# Reading a nanobody interface, one replacement at a time

The target, a nuclear transport factor 2 family protein: MTTEDVLDHHLDAFTGQDLDECLADYTDDSVIITNMGTFRGLDEIEDLFAGLFEEFSQDGSTIELDQKEIEGEYAYIVWHGETPDNDYEFCTDTFVVEDGAITQQTFAGKVEPKA

The starting binder, a 126-residue nanobody: EVQLVESGGGLVQPGGSLRLSCAASGRTDIINVMAWYRQAPGKGRELVAGINDGGRINYADSVKGRFTISRDNAKNTLYLQMNSLRPEDTAVYYCVANTRDYDEDGDSKLLLRNYWGQGTLVTVSS

The predicted pose of the binder on its target:
Amino acid sequence: MTTEDVLDHHLDAFTGQDLDECLADYTDDSVIITNMGTFRGLDEIEDLFAGLFEEFSQDGSTIELDQKEIEGEYAYIVWHGETPDNDYEFCTDTFVVEDGAITQQTFAGKVEPKA
Amino acid sequence: EVQLVESGGGLVQPGGSLRLSCAASGRTDIINVMAWYRQAPGKGRELVAGINDGGRINYADSVKGRFTISRDNAKNTLYLQMNSLRPEDTAVYYCVANTRDYDEDGDSKLLLRNYWGQGTLVTVSS
Repeated sequence: MTTEDVLDHHLDAFTGQDLDECLADYTDDSVIITNMGTFRGLDEIEDLFAGLFEEFSQDGSTIELDQKEIEGEYAYIVWHGETPDNDYEFCTDTFVVEDGAITQQTFAGKVEPKA
Repeated sequence: EVQLVESGGGLVQPGGSLRLSCAASGRTDIINVMAWYRQAPGKGRELVAGINDGGRINYADSVKGRFTISRDNAKNTLYLQMNSLRPEDTAVYYCVANTRDYDEDGDSKLLLRNYWGQGTLVTVSS
């Protein structure tokens, strides 16, 4: 699988709210570093995505992709979105894909609570 | 825009059956996943079952073996066959669709928009 194939699968799994397929993109060695915390290994990554799925399943939630770049093993996205709980005003992820899996990922976002 | 209209809820005794329907209209060409969620009184919403555009199905553990989700793409209609109903299945059942619209021309692409129906009440009581 190419880097772009893995990214596209991951975006489809997330937006389709499919936790098992979303986690299939990671391994127990994977790390997600964010401006709000670091998640290491499948158990912590599962907890992260379970919370995100609960939020983004809400009525009216949106995600819009603003930019997608692929450079070798690196994938990069810029996106924004909205849920009843938060405005995701400007968000970016970088992914490092090795052997068909996301081994490292960063996330940074300007997230404004609504309540 | 996608509109979702549920039907088929009602009062049923424990052990009984009901079949829920959800008619989708509007931009049905961009629907990715359809799902049933439920919300019991005083509780949060929970996923019951989902089906994606490729036919992959998932069920909550609490309903496996009793509920069957299906989708008629020609009619843009989602179904939930509920058998062996229990008092804990009492809830408002919501049809949910998420959509994506992957335009290749590319200034912004809508990856996700969730739509919820108004809900249909299922009461399981003797």

Numbering runs sequentially along each chain, with no antibody scheme. The site on the target combines a helix and loop around D12 to D18, a helix end and loop from F56 to D59, and a strand from G60 to L65. The nanobody's third binding loop, CDR3, pairs with that strand, while CDR1 and CDR2 sit near target G16 and D18.

All structures and binding changes here are computed, and none has been confirmed by measurement. Each mutant is built on the running best and compared with it.

## 1. N to Y at position 98

Is the mutant with N to Y at binder position 98 likely to gain or lose affinity?

Prediction: Likely to gain.

In CDR3, N98 hydrogen-bonds to the backbone of target T15. Tyrosine gives up that bond and rests against target Q17, where its broad ring may cover the surface better. Binder Y102 also picks up target L65, and binder N114 trades a backbone bond with target G60 for a bond to the backbone of Q58. This mutant becomes the running best.

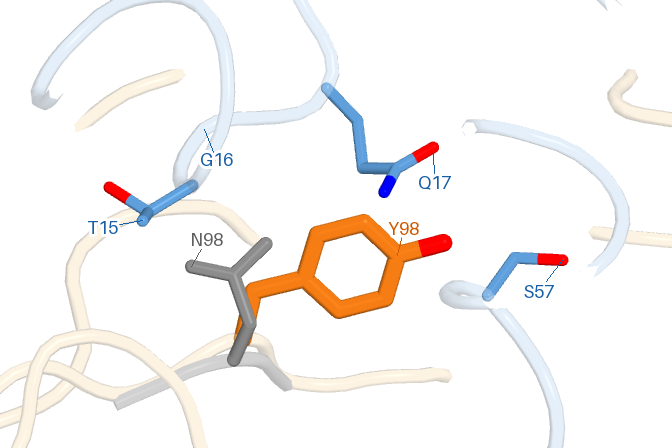
N to Y at position 98, with the old side chain gray, the new one orange, and target T15, G16, Q17 and S57 blue. Here and below, any dashes link polar atoms that lie close in one sampled model; the discussion ignores those that don't recur across predictions.

## 2. R to W at position 100

Would R to W at binder position 100 help or hurt the interaction?

Prediction: Hurt, badly.

R100 in CDR3 forms a salt bridge with target D12. Tryptophan is bulky and uncharged, and the mutant has no reliable placement on the target. Losing the charge pairing is a likely cause. R100 stays.

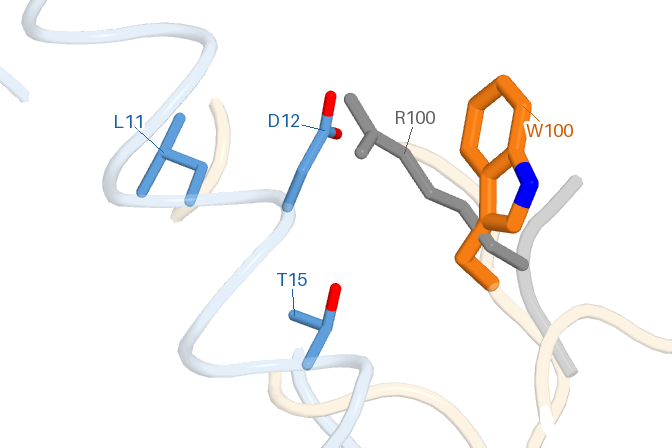
R to W at position 100, overlaid on the earlier pose beside target L11, D12 and T15.

## 3. Y to P at position 115

Is binding gained or reduced with Y to P at binder position 115?

Prediction: Greatly reduced.

Y115 only grazes target D59, yet proline leaves the binding arrangement uncertain. Proline restricts the backbone and removes its amide hydrogen, so it may distort CDR3 between binder N114 and W116, which both engage the target. Tyrosine stays.

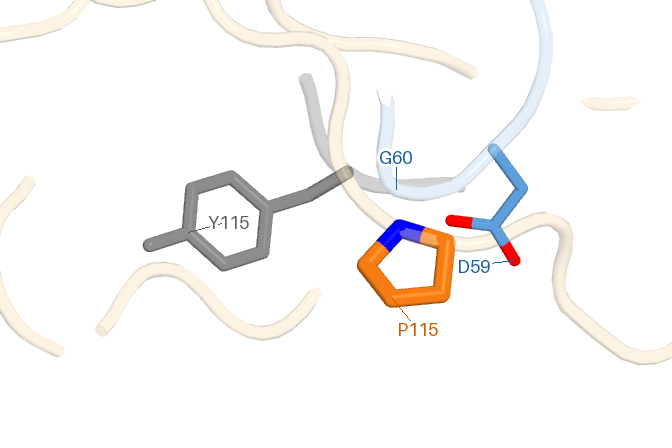
Y to P at position 115, overlaid on the earlier pose near target D59 and G60.

## 4. L to A at position 110

If the binder carried L to A at position 110, would it bind more strongly?

Prediction: No, binding would weaken sharply.

L110 in CDR3 brushes target I63 and E64, and with alanine no convincing complex emerges. Such light contacts do not explain the loss, though leucine might support the loop's own shape. The replacement is discarded.

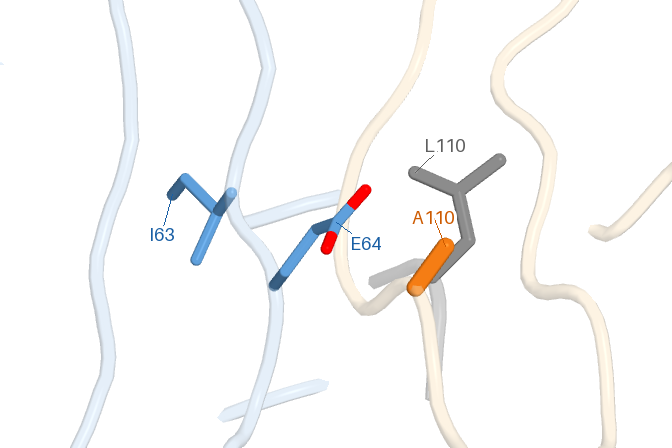
L to A at position 110, beside target I63 and E64.

## 5. N to Q at position 114

Would dropping N to Q at binder position 114 from the panel mean missing a better binder?

Prediction: No, binding declines steeply.

N114 in CDR3 hydrogen-bonds to the target backbone at F56, S57, Q58, G60 and S61. Glutamine offers the same amide one carbon farther out, and the mutant finds no dependable fit. The extra length probably cannot be accommodated in this bend, and asparagine stays.

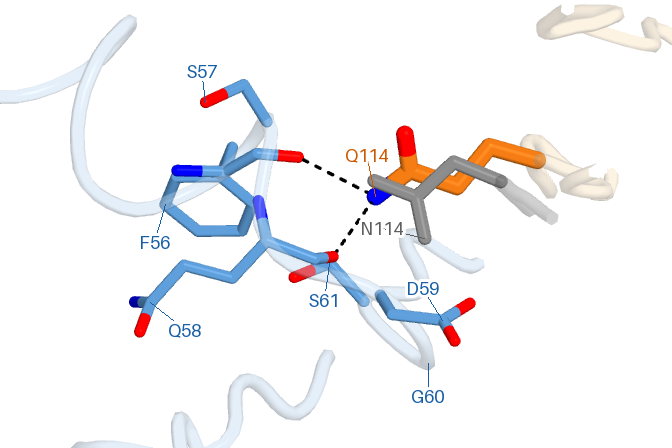
N to Q at position 114, with target F56 through S61.

## 6. L to D at position 112

Consider L to D at binder position 112. Does it raise, lower or preserve binding?

Prediction: Lowers it, by a lot.

L112 in CDR3 nestles against target T15, F56 and I63 while pairing its backbone with I63. With aspartate, the binder's position is uncertain. Placing a charge on this largely nonpolar patch probably strips away its water without supplying a partner. Leucine is retained.

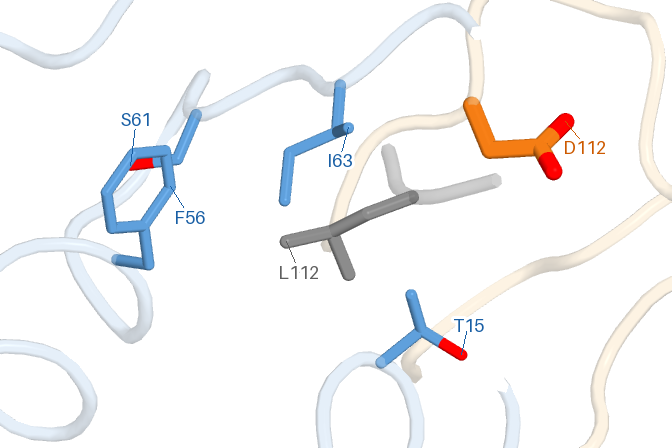
L to D at position 112, overlaid on the earlier pose among target T15, F56, S61 and I63.

## 7. N to R at position 58

Is N to R at binder position 58 likely to bring a gain or a loss of affinity?

Prediction: Likely a gain.

N58 in CDR2 has no consistent contact with the target. The longer arginine reaches the backbone of target G16 and Q17 with hydrogen bonds and lies against the acidic D18. These contacts accompany the gain, but need not be its cause. The running best now carries R58 and Y98.

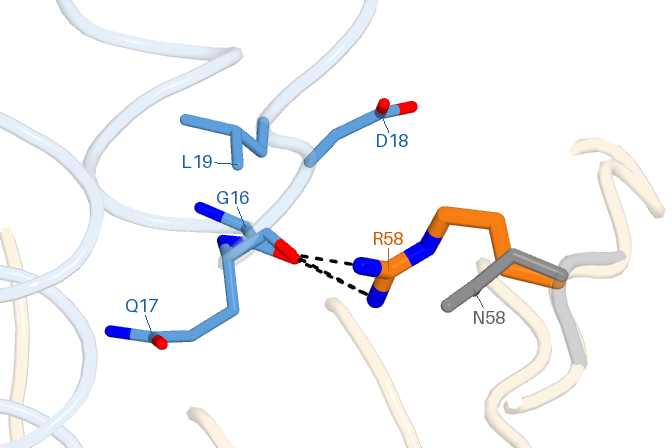
N to R at position 58, near target G16, Q17, D18 and L19.

## 8. L to I at position 111

Does L to I at binder position 111 help or hurt?

Prediction: It hurts severely.

L111 in CDR3 pairs its backbone with target I63 and sets its side chain against I63 and L65. Isoleucine is similarly greasy, but yields no trustworthy complex. It branches closer to the backbone, which may spoil the fit along the strand. Leucine stays.

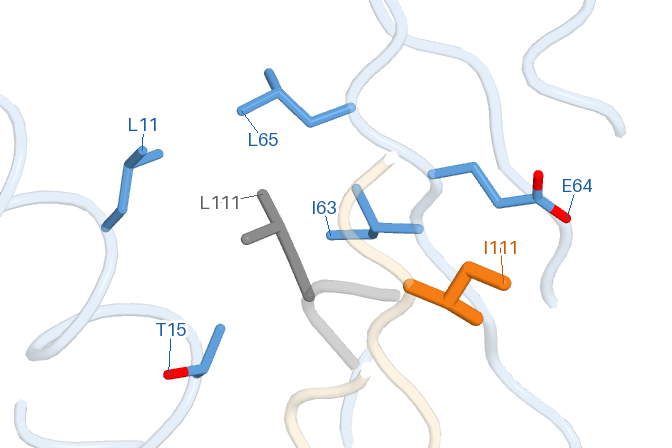
L to I at position 111, with target L11, T15 and I63 through L65.

## 9. R to T at position 58

With R to T at binder position 58, is binding gained or reduced?

Prediction: Neither; it is about unchanged.

Threonine loses arginine's contacts with target G16, Q17 and D18 and makes no lasting ones of its own. Those contacts therefore seem dispensable, and they do not explain the earlier gain over asparagine. The running best keeps R58.

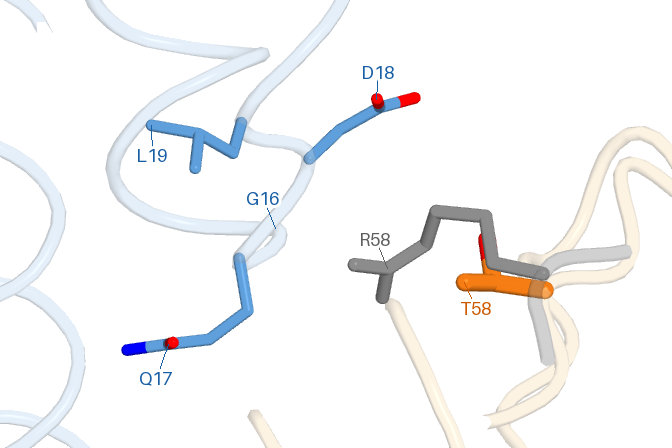
R to T at position 58, near target G16 through L19.

## 10. R to Y at position 100

Would binding get stronger if the binder carried R to Y at position 100?

Prediction: No, it would become much weaker.

The salt bridge to target D12 disappears, and tyrosine only skims target T15. Elsewhere, binder Y37 loses its contact with target S57, and binder E104 its salt bridge with target K68. As with tryptophan, a neutral ring appears unable to stand in for the positive charge. R100 stays.

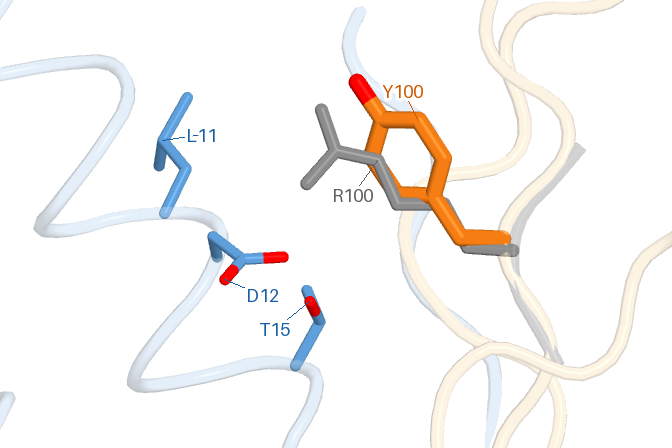
R to Y at position 100, beside target L11, D12 and T15.

## 11. R to Y at position 113

Would skipping R to Y at binder position 113 mean overlooking a better binder?

Prediction: No, binding falls substantially.

R113 in CDR3 lies along target G60 and T62 without forming a salt bridge. The tyrosine mutant cannot be placed with confidence, perhaps because a rigid ring follows this strand less readily than a flexible, charged chain. Arginine remains.

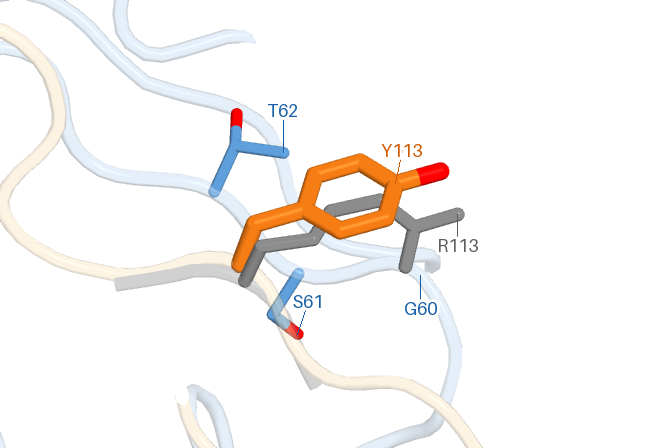
R to Y at position 113, with target G60, S61 and T62.

## 12. K to Y at position 109

Does K to Y at binder position 109 raise, lower or preserve binding?

Prediction: Lowers it drastically.

K109 in CDR3 leans on target L65 and shares a backbone hydrogen bond with it. Tyrosine could in principle do both, yet no clear bound arrangement results. The contacts leave this loss unexplained, and lysine is kept.

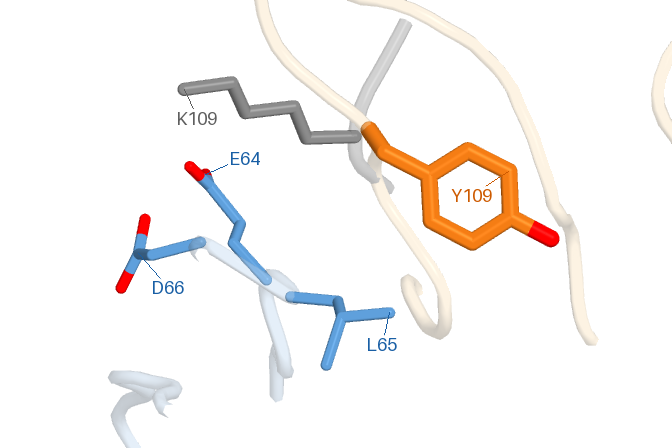
K to Y at position 109, beside target E64, L65 and D66.

## 13. N to S at position 114

Is the binder likely to gain or lose affinity with N to S at position 114?

Prediction: Likely to gain.

Serine keeps the hydrogen bond to the backbone of target F56 and the backbone pairing with G60 and S61, but gives up asparagine's bonds to S57 and Q58. Binder L111 gains contact with target T15, while binder Y37 and R56 stop packing against target S57 and E21, respectively. A smaller polar side chain may sit more comfortably here, even with less hydrogen bonding. S114 joins R58 and Y98 in the running best.

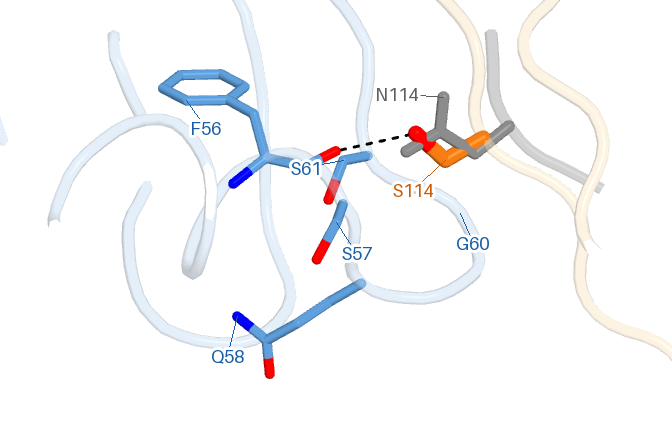
N to S at position 114, among target F56, S57, Q58, G60 and S61.

## 14. S to H at position 114

Would S to H at binder position 114 help or hurt the interaction?

Prediction: Hurt, and by a wide margin.

Serine tucks against the backbone of target F56, G60 and S61. Histidine can also form hydrogen bonds, but its ring probably crowds the bend, and the complex becomes uncertain. Serine stays.

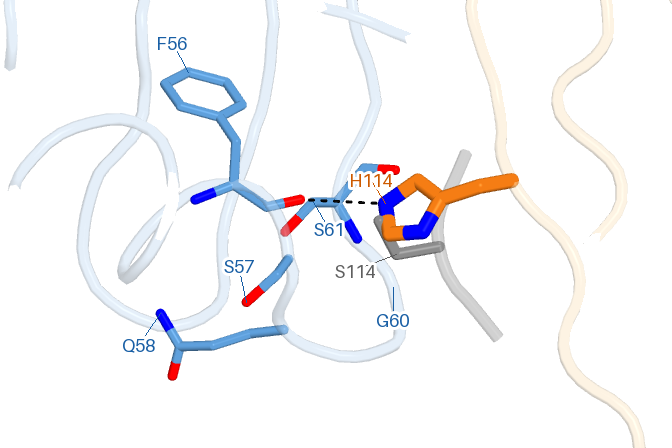
S to H at position 114, with target F56, S57, Q58, G60 and S61.

## 15. S to F at position 114

Is binding gained or reduced with S to F at binder position 114?

Prediction: Heavily reduced.

Phenylalanine lacks a hydroxyl to bond with the backbone of target F56, and no credible fit is found. Glutamine, histidine and phenylalanine differ chemically, so excess size is the likeliest shared problem. The running best is unchanged.

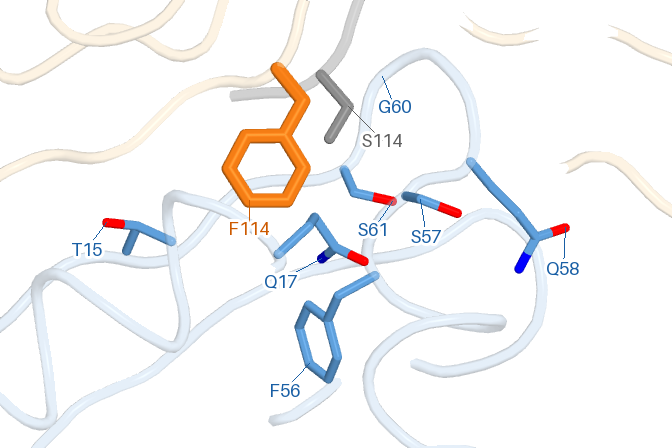
S to F at position 114, near target T15, Q17, F56 through Q58, G60 and S61.

## 16. R to K at position 113

If the binder carried R to K at position 113, would its binding strengthen?

Prediction: No, it would stay about the same.

Lysine rests on target T62 just as arginine does. Set beside the tyrosine result, this suggests that a long, flexible, positive side chain is enough, although shape and charge are not separated. R113 is carried forward.

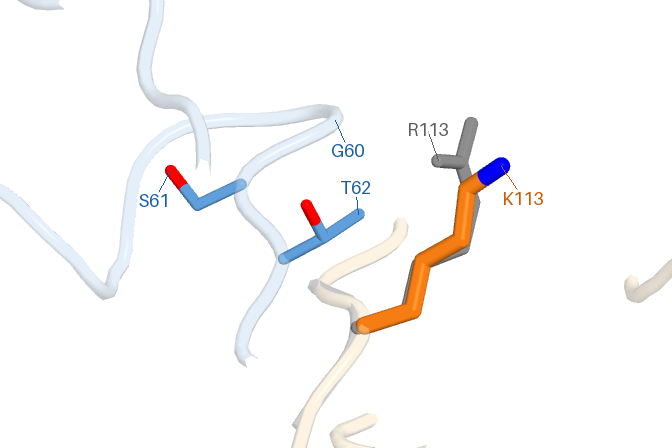
R to K at position 113, beside target G60, S61 and T62.

## 17. L to V at position 111

Would leaving out L to V at binder position 111 mean missing an improvement?

Prediction: No, binding drops sharply.

L111 now touches target T15, I63 and L65, alongside its backbone bond with I63. The valine mutant has no reliable placement. Valine is shorter and, like isoleucine, branches next to the backbone, so leucine's particular shape seems to matter. It stays.

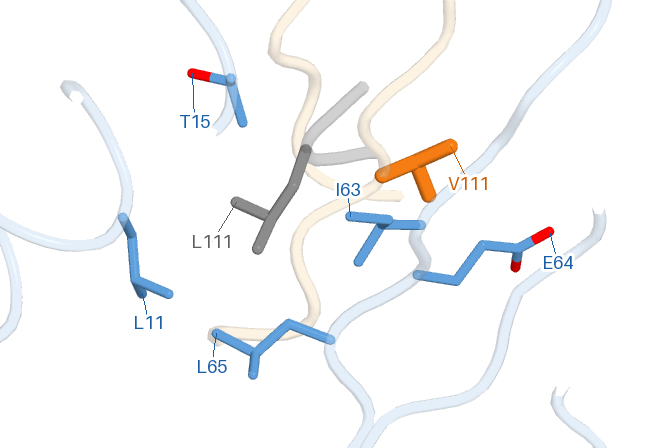
L to V at position 111, with target L11, T15 and I63 through L65.

## 18. Y to N at position 98

Consider Y to N at binder position 98. Does it raise, lower or preserve binding?

Prediction: Lowers it greatly.

Y98 now lies against target Q17 and S57. Asparagine recovers its hydrogen bond to the backbone of target T15 but gives up that packing. Binder L111 also loses target T15, while binder R56 regains target E21. The reversal supports the idea that the ring's coverage is worth more than the bond, and Y98 stays.

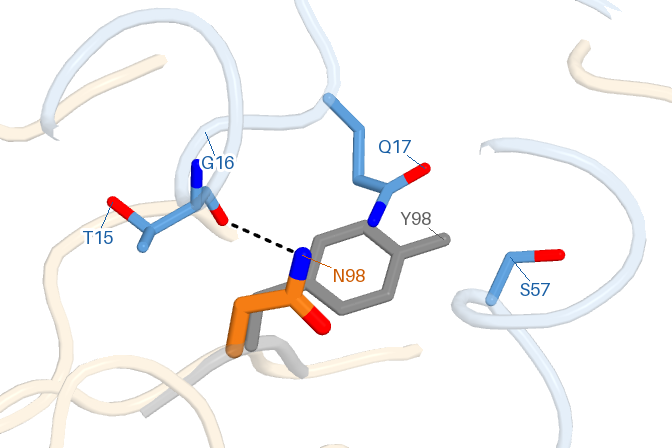
Y to N at position 98, near target T15, G16, Q17 and S57.

## What this target wants from a binder

The best design overall: EVQLVESGGGLVQPGGSLRLSCAASGRTDIINVMAWYRQAPGKGRELVAGINDGGRIRYADSVKGRFTISRDNAKNTLYLQMNSLRPEDTAVYYCVAYTRDYDEDGDSKLLLRSYWGQGTLVTVSS

It carries N to R at position 58, N to Y at position 98 and N to S at position 114. It is predicted to bind far better than the start, with a confidently modelled interface.

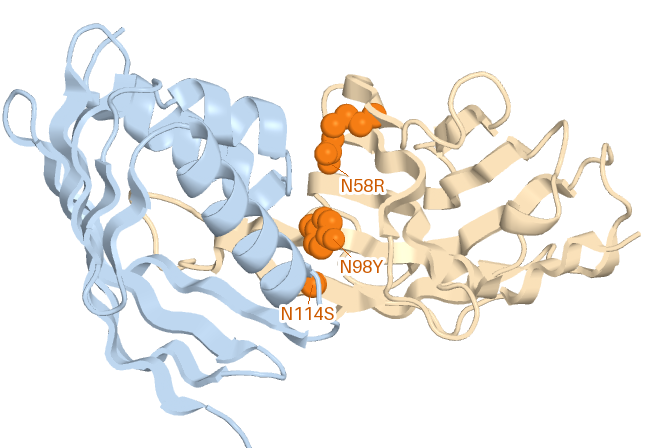
The whole final complex, with the target pale blue, the binder pale orange and the replaced side chains at positions 58, 98 and 114 as orange spheres.

The predictions favor a CDR3 that pairs its backbone with the target strand through binder positions 109, 111, 112 and 114. Leucines at 111 and 112 cover the largely nonpolar patch of target T15, F56, I63 and L65. Binder position 114 does best with a small polar side chain, with serine ahead of asparagine, and position 113 accepts arginine or lysine.

Around that core, the predictions favor arginine at binder position 100 opposite target D12, and tyrosine at 98 against target Q17 and S57. Binder position 58 is less particular, since threonine does about as well as arginine.

The binder replacements predicted to cost the most are aromatics at 100, 109 or 113, side chains larger than asparagine at 114, isoleucine or valine at 111, aspartate at 112 and a return to asparagine at 98. Alanine at 110 and proline at 115 also fare very poorly, so a residue that hardly meets the target is not necessarily free to change.